# A nanobody against Bacteroidota MutS, swap by swap

The nanobody covers a surface of the DNA mismatch repair protein MutS, from Bacteroidota, where an N-terminal strand and the loop after it lie beside a helix. This patch offers exposed backbone, hydrophobic side chains and many acidic groups.

Target, possibly a single domain of the protein: MAKLKLDLHEIFNKSKELERSLNEIFQEAIDCKIDTIEIIHGKGTGQLKKRVLRFLQQPDIKNKYHRIDKDSKNFGRLFVYFKF

Starting binder: QVQLQESGGGLVQAGGSLTLSCAVSGLIDSINGVGWFRQAPGKEREFVAAITWYSGRTYYTDSVKGRFTISRDNAKNTVFLQMNSLKPEDTAVYYCAARESANIYGRRRPEKYDYWGQGTQVTVSS

Backbone model:
Amino acid sequence: MAKLKLDLHEIFNKSKELERSLNEIFQEAIDCKIDTIEIIHGKGTGQLKKRVLRFLQQPDIKNKYHRIDKDSKNFGRLFVYFKF
Amino acid sequence: QVQLQESGGGLVQAGGSLTLSCAVSGLIDSINGVGWFRQAPGKEREFVAAITWYSGRTYYTDSVKGRFTISRDNAKNTVFLQMNSLKPEDTAVYYCAARESANIYGRRRPEKYDYWGQGTQVTVSS
Repeated sequence: MAKLKLDLHEIFNKSKELERSLNEIFQEAIDCKIDTIEIIHGKGTGQLKKRVLRFLQQPDIKNKYHRIDKDSKNFGRLFVYFKF
Repeated sequence: QVQLQESGGGLVQAGGSLTLSCAVSGLIDSINGVGWFRQAPGKEREFVAAITWYSGRTYYTDSVKGRFTISRDNAKNTVFLQMNSLKPEDTAVYYCAARESANIYGRRRPEKYDYWGQGTQVTVSS
């Protein structure tokens, strides 16, 4: 069962790296029809999580996925699900 | 739990060719990328090439571009490094490594790889 994993918690202070990583993982999921992305943003102050959620709410990104799961049991990660 | 095993190393004359193999086993669904690194005596481990597990995109250090090709067998969990036009400077222990994260900024950094093989010696004589 294929899933892409994106661990972002080490790039907290590098917004360029964040944007590039998110765009690249989305393109890979779409190109390869992988239906799940696990994004690990860490718990910290929540700033990285907010940035990831802001990315996911952009209209051209939101149109690409089916739903997200903010994992109530592990607040340091979220999942993005696609329908292909 | 992912295991990697390199093979195909050996002694070859300058200008020659060699193919390294990296067999990947275990929880392979957790892998997002495989890379080759090399380490010459007295030097730091350096990036050679990487391939993304699902999309098959390839990346190379400048000194091997046009000479080395990384590839993956779609039917098997094996990654190859075809090394052509070998130079004495290519002499090193070659390691394959796998990473769980698809983060593009960790692709070339050995500390971002989660699983490592034991290495295979490549010696290029002049």

All structures and effects on binding described here come from computation, and none has been measured. Numbering is sequential along each chain and follows no antibody scheme.

At the outset, the binder's CDR1 loop meets the target's N-terminus, CDR2 covers the end of the helix, and CDR3 spans strand and helix. Each variant makes its swaps in the working design, the best binder so far.

## Ser101 to Thr and Lys112 to Arg

Q: What happens when CDR3 takes two conservative swaps, Ser101 to Thr and Lys112 to Arg?

A: Predicted affinity rises, and both enter the working design. Ser101 hydrogen-bonds to the backbone of target Asp7, whereas Thr rests against target Lys5. Arg112 keeps the salt bridge to target Glu10 and adds packing there. Binder Asn32 also gains hydrogen bonds to the backbone of target Lys3 and Lys5. A closer fit along the strand may explain the gain, but neither swap can be credited alone.

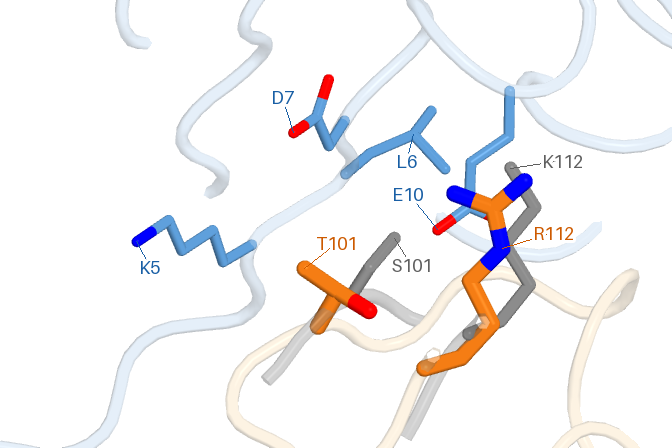
Ser101 to Thr and Lys112 to Arg, with old side chains gray, new ones orange, and target Lys5, Leu6, Asp7 and Glu10 blue. The close-ups each come from a single predicted structure, whose polar contacts are dashed; the description keeps to bonds found in a majority of the models.

## Arg109 to Asn

Q: How does Arg109 to Asn, in CDR3, fare?

A: It is computed to be favorable and is carried forward. The swap removes a positive charge, but neither side chain touches the target consistently, so the contacts do not explain the gain.

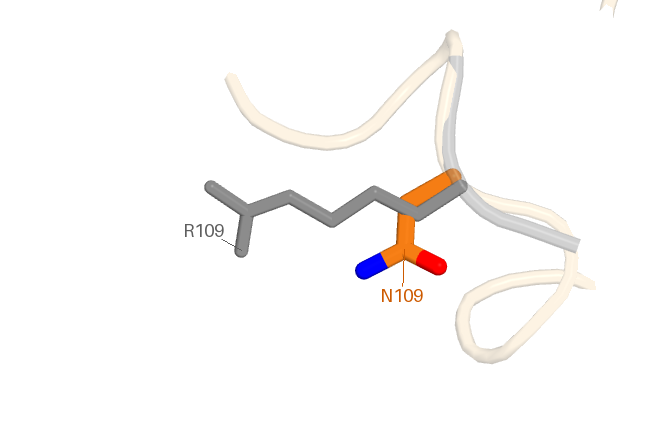
Arg109 to Asn, with no target residue near enough to draw.

## Asn32 to Gln and Tyr54 to Phe

Q: What follows from Asn32 to Gln in CDR1 together with Tyr54 to Phe in CDR2?

A: Predicted affinity falls sharply, and the working design stands. Gln32 keeps the bonds to the target backbone, while Phe54 stays against target Ala2, Leu4 and Ile34 but leaves Cys32. Binder Asp29 loses its packing with target Met1, and binder Glu100 its salt bridge to target Lys5. This variant alone cannot separate the two swaps.

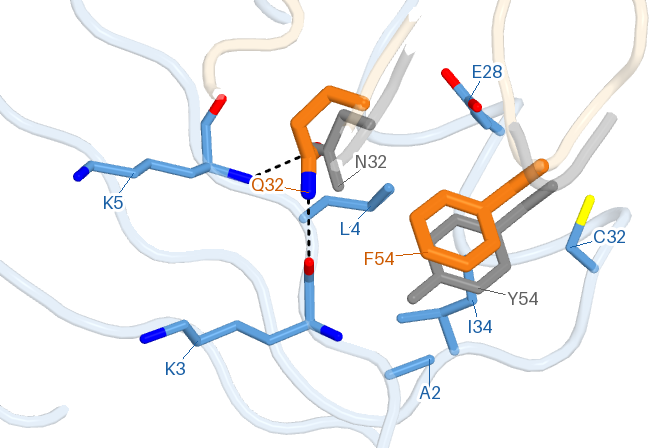
Asn32 to Gln and Tyr54 to Phe beside target Ala2 through Lys5, Cys32 and Ile34.

## Ile104 to Val

Q: What does shortening Ile104 to Val do in CDR3?

A: The swap is predicted to be very damaging and is dropped. Ile lies against both Arg20 and Glu24 on the target helix, while Val reaches only Glu24. In this setting, the extra carbon appears to supply useful contact with the helix.

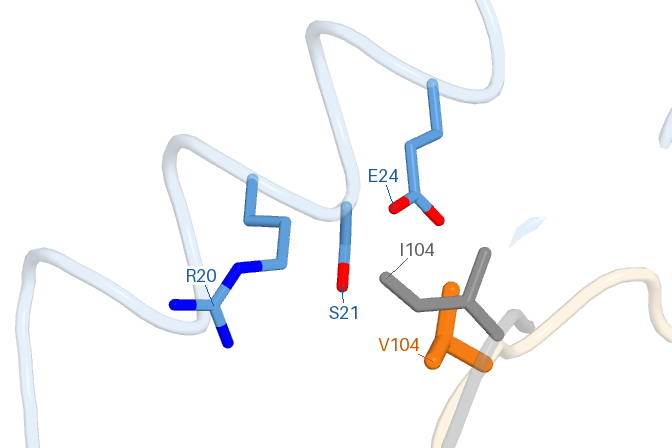
Ile104 to Val near target Arg20, Ser21 and Glu24.

## Asn32 to Gln

Q: What is the effect of Asn32 to Gln by itself?

A: It is computed to be strongly unfavorable, so Asn stays. Gln holds the backbone of target Lys3 but releases that of Lys5. Binder Tyr105 gains a hydrogen bond to target Arg20, yet binder Asp29, Ser55 and Glu100 lose interactions with target Met1, Glu28 and Lys5, respectively. The longer amide probably shifts how the binder sits on the strand.

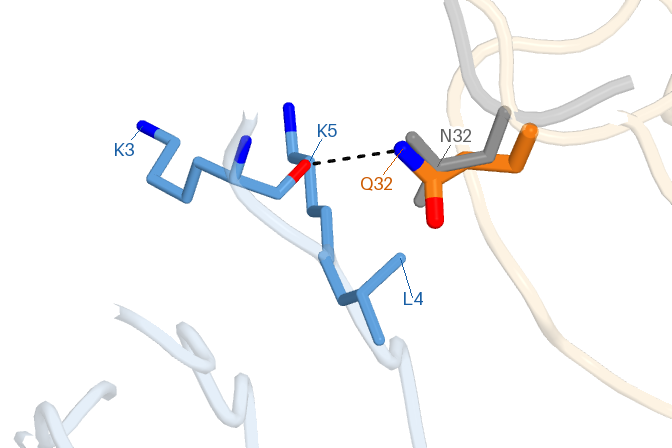
Asn32 to Gln alongside target Lys3, Leu4 and Lys5.

## Asn32 to Thr and Glu100 to Arg

Q: How does the binder respond to Asn32 to Thr, with Glu100 to Arg in CDR3?

A: Predicted affinity falls steeply, and neither swap is kept. The variant cannot be placed reliably on the target, leaving its contacts unknown. Thr may be too short for Asn's bonds to the target backbone, and Arg would put a like charge where Glu pairs with target Lys5.

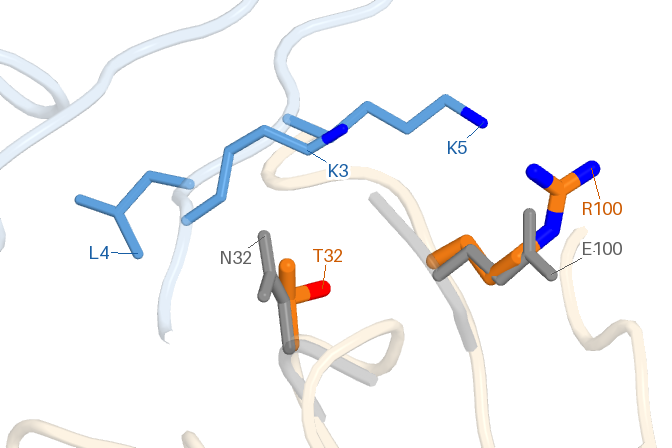
Asn32 to Thr and Glu100 to Arg, overlaid on the earlier design's pose, with target Lys3, Leu4 and Lys5.

## Ala102 to Val

Q: What comes of enlarging Ala102 to Val in CDR3?

A: The result is computed to be highly unfavorable, and Ala remains. Both residues make the same main-chain hydrogen bond with the backbone of target Lys5, so the contacts offer no explanation. A side chain that branches so near the backbone may fit awkwardly here.

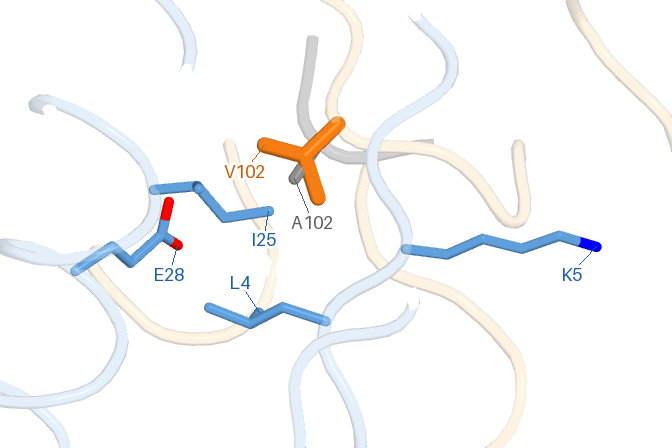
Ala102 to Val among target Leu4, Lys5, Ile25 and Glu28.

## Arg112 to Tyr

Q: What does Arg112 to Tyr, a ring in place of a charge, bring?

A: It brings a large fall in predicted affinity and is set aside. Arg packs against target Glu10 and forms a salt bridge with it, whereas Tyr offers only a hydrogen bond. A neutral hydroxyl is probably a poorer partner for this acidic loop.

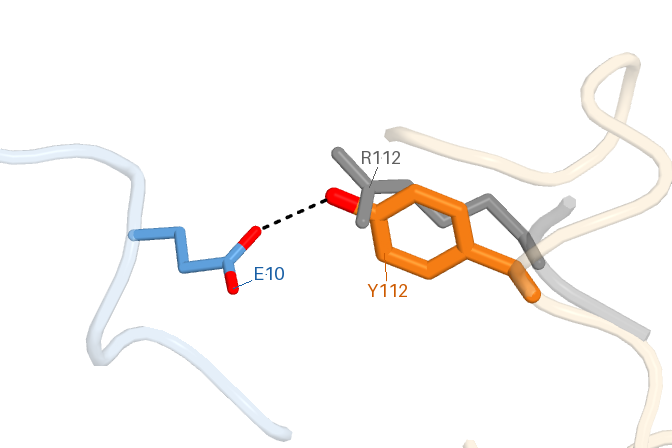
Arg112 to Tyr next to target Glu10.

## Thr101 to Tyr and Tyr105 to Glu

Q: How do Thr101 to Tyr and Tyr105 to Glu perform together in CDR3?

A: They are predicted to be severely damaging and are discarded. Tyr101 touches target Asp7 as well as Lys5. Glu105 meets target Ile11, but brings a negative charge close to target Glu17, where the ring used to rest. Binder Asn32 also loses its bonds to the target backbone. Repulsion is a plausible cause, though the added bulk at binder position 101 could contribute.

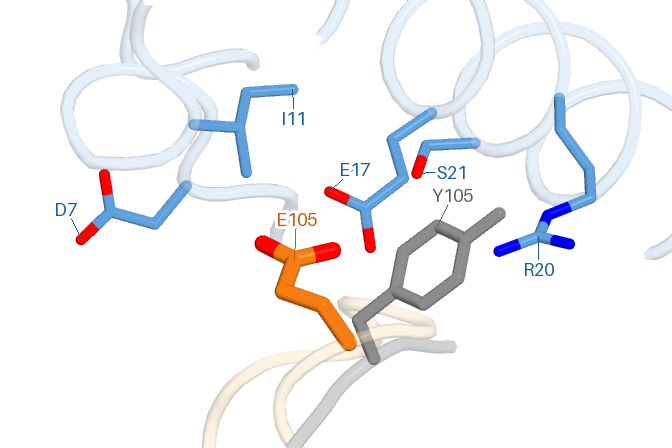
Tyr105 to Glu with target Ile11, Glu17, Arg20 and Ser21.

## Ser55 to Tyr

Q: What happens with Ser55 to Tyr in CDR2?

A: Predicted affinity falls far, and the working design keeps Ser. The small Ser sits against target Glu28 and hydrogen-bonds to it. With Tyr, no dependable binding arrangement emerges, perhaps because the ring lacks room against the helix.

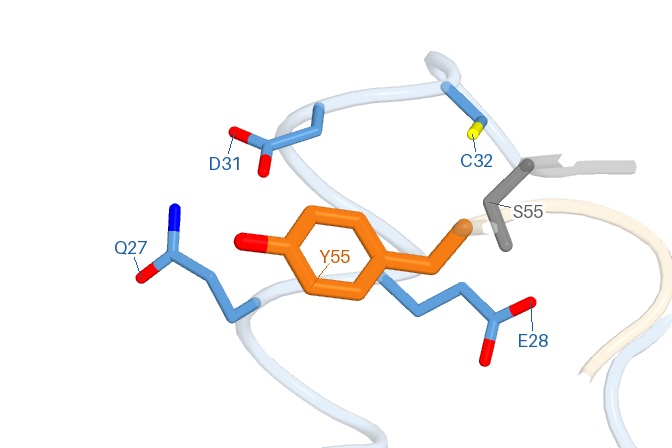
Ser55 to Tyr by target Gln27, Glu28, Asp31 and Cys32.

## Tyr54 to Trp

Q: How does the larger aromatic of Tyr54 to Trp compare?

A: Trp is computed to be much less favorable and is not adopted. It touches the same target residues as Tyr: Ala2, Leu4, Cys32 and Ile34. The contacts leave the loss unexplained, although the bigger ring may match this hydrophobic patch less well.

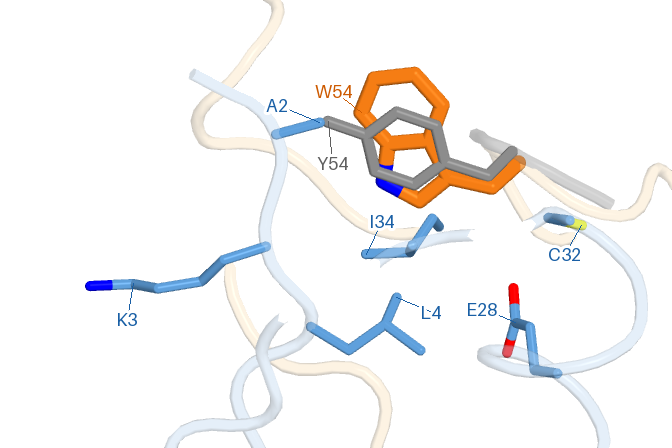
Tyr54 to Trp amid target Ala2, Leu4, Cys32 and Ile34.

## Tyr105 to Asn and Arg112 to Lys

Q: What results from pairing Tyr105 to Asn with Arg112 to Lys?

A: The pair is computed to be unfavorable, leaving the working design unchanged. Asn105 replaces ring packing against target Glu17 with a hydrogen bond. Lys112 preserves both the packing and the salt bridge at target Glu10. That points toward the lost ring, without isolating it.

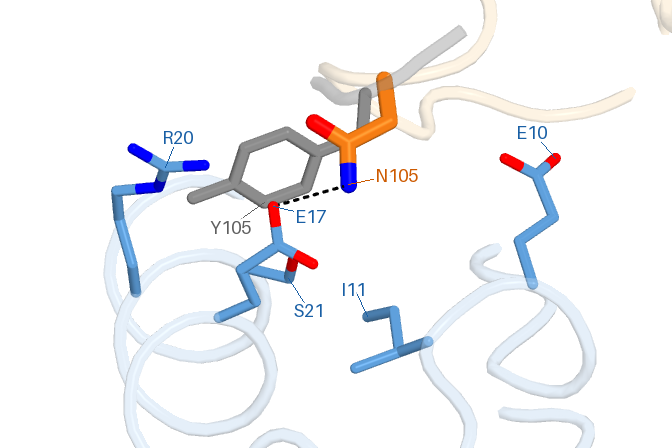
Tyr105 to Asn near target Glu10, Ile11 and Glu17.

## Asn32 to Asp and Tyr105 to Lys

Q: What do the new charges of Asn32 to Asp and Tyr105 to Lys do?

A: They are predicted to be very damaging, and neither is retained. The modelled complex is too uncertain to assign contacts. Asp lacks the amide with which Asn can donate a hydrogen bond to the target backbone, and Lys gives up the ring that lies on target Glu17. Either change could matter.

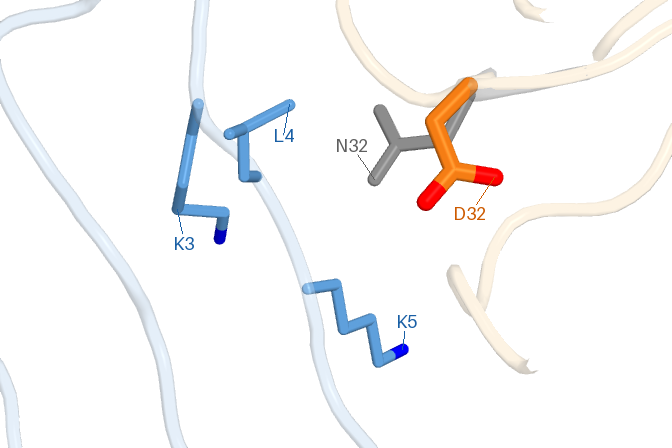
Asn32 to Asp, superimposed on the earlier design's pose, with target Lys3, Leu4 and Lys5.

## Asp29 to Phe and Tyr105 to Arg

Q: Where does Asp29 to Phe in CDR1, combined with Tyr105 to Arg, lead?

A: Predicted affinity falls markedly, so both are left behind. Phe29 still touches target Met1 but loses Asp's hydrogen bond to its backbone. Arg105 only grazes target Glu10 and Glu17, despite its complementary charge. Both positions seem to give up a defined contact for little return.

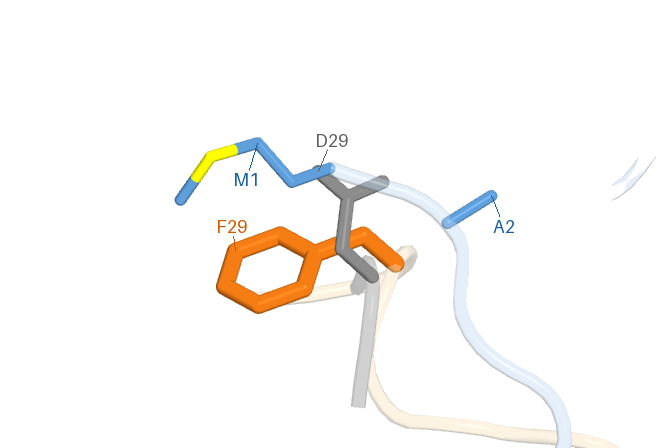
Asp29 to Phe beside target Met1 and Ala2.

## Asp29 to Leu and Tyr54 to Gln

Q: How does a variant with Asp29 to Leu and Tyr54 to Gln turn out?

A: It is computed to be strongly unfavorable and goes no further. Its position on the target is unresolved. The Leu side chain cannot hydrogen-bond to target Met1, and polar Gln is presumably a poor substitute for a ring against target Leu4 and Ile34.

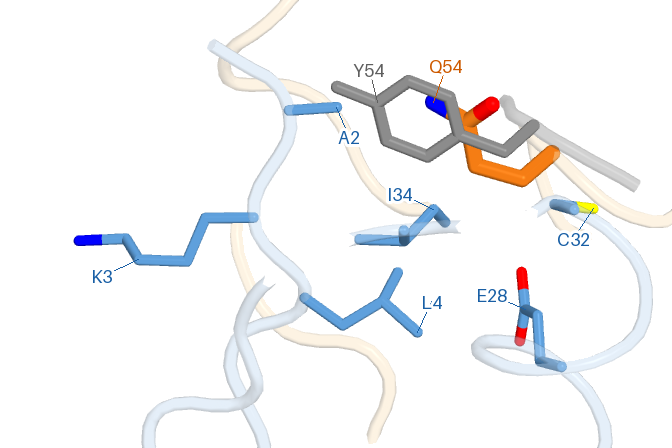
Tyr54 to Gln with target Ala2, Leu4, Cys32 and Ile34.

## Tyr54 to Phe, Asn103 to Pro and Ile104 to Val

Q: What happens when Tyr54 to Phe accompanies the neighboring CDR3 swaps Asn103 to Pro and Ile104 to Val?

A: The combination is predicted to be advantageous and becomes the working design. Phe54 covers the same hydrophobic patch as Tyr. Pro103 gives up Asn's contacts with target Leu6 and Asp7, while Val104 lies against target Ser21 and Glu24 and hydrogen-bonds through its backbone to target Arg20.

In CDR2, Thr52 now touches target Glu28, and binder Arg57 and Tyr59 engage target Glu24. Binder Asp29 lets go of target Met1, and binder Glu100 of target Lys5. Proline may reshape CDR3 so that the binder leans toward the helix, though no swap is isolated. Since Val104 alone is predicted to be very damaging, its effect seems to depend on context.

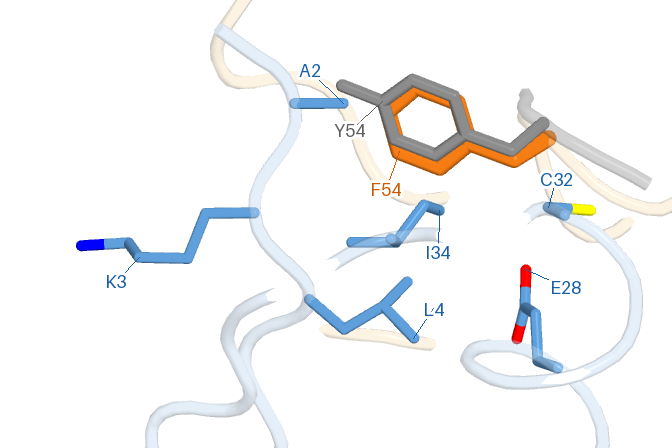
Tyr54 to Phe among target Ala2, Leu4, Glu28, Cys32 and Ile34.

## Asn32 to Leu and Phe54 to Leu

Q: What is the effect of Asn32 to Leu plus Phe54 to Leu?

A: Predicted affinity falls heavily, and Asn and Phe stay. No trustworthy model of the complex results. The Leu32 side chain cannot bond to the backbone of target Lys3 and Lys5, and Leu54, though hydrophobic, may cover its patch less fully than a flat ring.

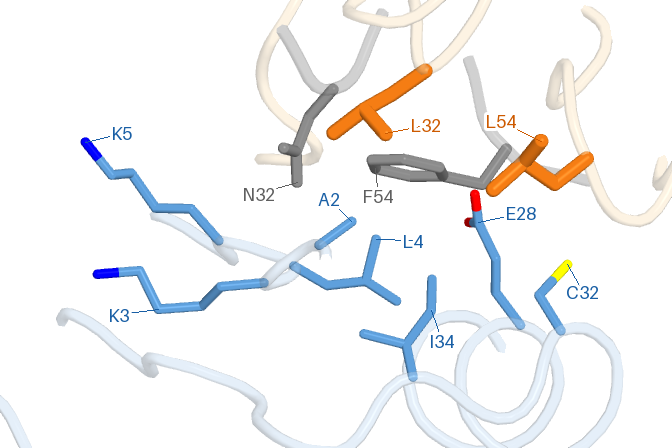
Asn32 to Leu and Phe54 to Leu near target Ala2 through Lys5, Cys32 and Ile34.

## Ala102 to Phe, Val104 to Phe and Arg112 to Gly

Q: How does CDR3 fare with Ala102 to Phe, Val104 to Phe and Arg112 to Gly?

A: The set is computed to be unfavorable and is not kept. Phe102 retains the main-chain bond to target Lys5 and adds packing with target Ile25 and Glu28. Phe104 reaches target Ile11 and Ser21 but leaves Arg20 and Glu24. In the working design, Arg112 now bonds to the backbone of target Asp7 and His9 and forms a salt bridge with Asp7, whereas Gly merely brushes target Glu10. These losses may outweigh what the rings add.

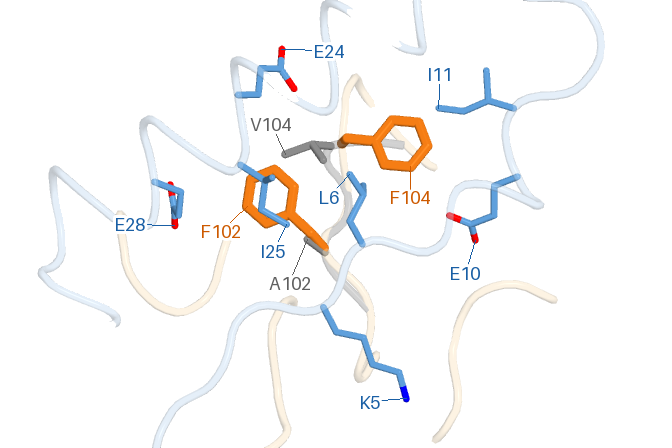
Ala102 to Phe and Val104 to Phe with target Lys5, Ile11, Glu24, Ile25 and Glu28.

## Ser55 to Asn and Val104 to Leu

Q: What follows from Ser55 to Asn together with Val104 to Leu?

A: Predicted affinity rises, and both join the working design. Asn55 stays against target Glu28, now bonding to it through the binder backbone, and adds a hydrogen bond to target Asp31. Leu104 keeps Val's packing and extends it to target Leu6 and Ile25, while its backbone bond moves from target Arg20 to Ser21. Binder Phe54 gains contact with target Glu28 as binder Thr52 loses it. Both the longer polar reach and the fuller hydrophobic packing plausibly help.

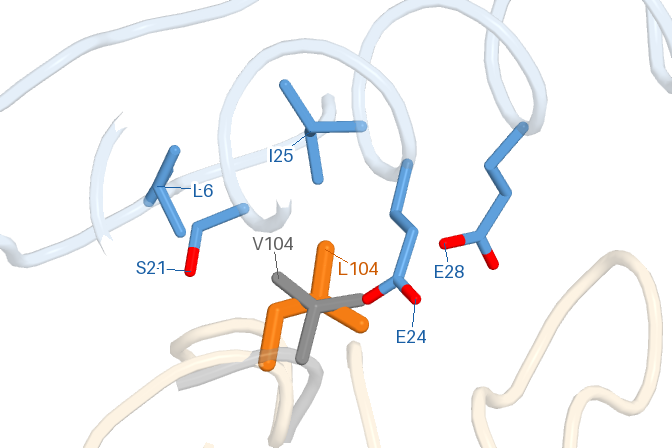
Val104 to Leu beside target Leu6, Ser21, Glu24, Ile25 and Glu28.

## The resulting binder

This last variant is the best overall, computed to be far more favorable than the start, with a confidently modelled interface. It carries Tyr54 to Phe, Ser55 to Asn, Ser101 to Thr, Asn103 to Pro, Ile104 to Leu, Arg109 to Asn and Lys112 to Arg.

Final binder: QVQLQESGGGLVQAGGSLTLSCAVSGLIDSINGVGWFRQAPGKEREFVAAITWFNGRTYYTDSVKGRFTISRDNAKNTVFLQMNSLKPEDTAVYYCAARETAPLYGRRNPERYDYWGQGTQVTVSS

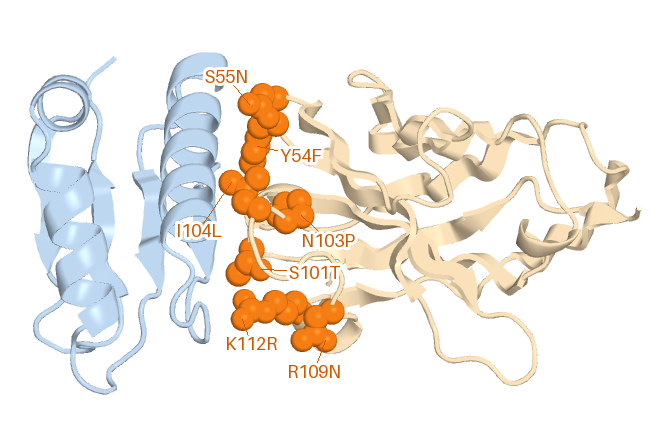
The whole final complex, with the target pale blue, the binder pale orange, and side chains that differ from the start as orange spheres.

## What this target wants from a binder

Along the target strand, the predictions favor hydrogen bonds to exposed backbone, supplied by binder Asn32 and the main chain of a small Ala102, with Thr101 packed alongside. They favor Phe or Tyr at binder position 54, over target Leu4 and Ile34, and Leu at binder position 104, spanning target Leu6 and Ile25 in a loop that includes Pro103.

On the acidic helix, the favored design places a compact polar Asn55, with binder Arg57 and Tyr59 engaging target Glu24. By the target loop, it has an aromatic Tyr105 and a positive Arg112, which pairs with target Asp7 and Glu10.

The predictions argue against Gln at binder position 32, Trp at 54, Tyr at 55 or 112, and Val at 102. Every variant that replaces Asn32 or removes the ring at binder position 54 or 105 also loses predicted affinity, although most of that evidence comes from combined swaps.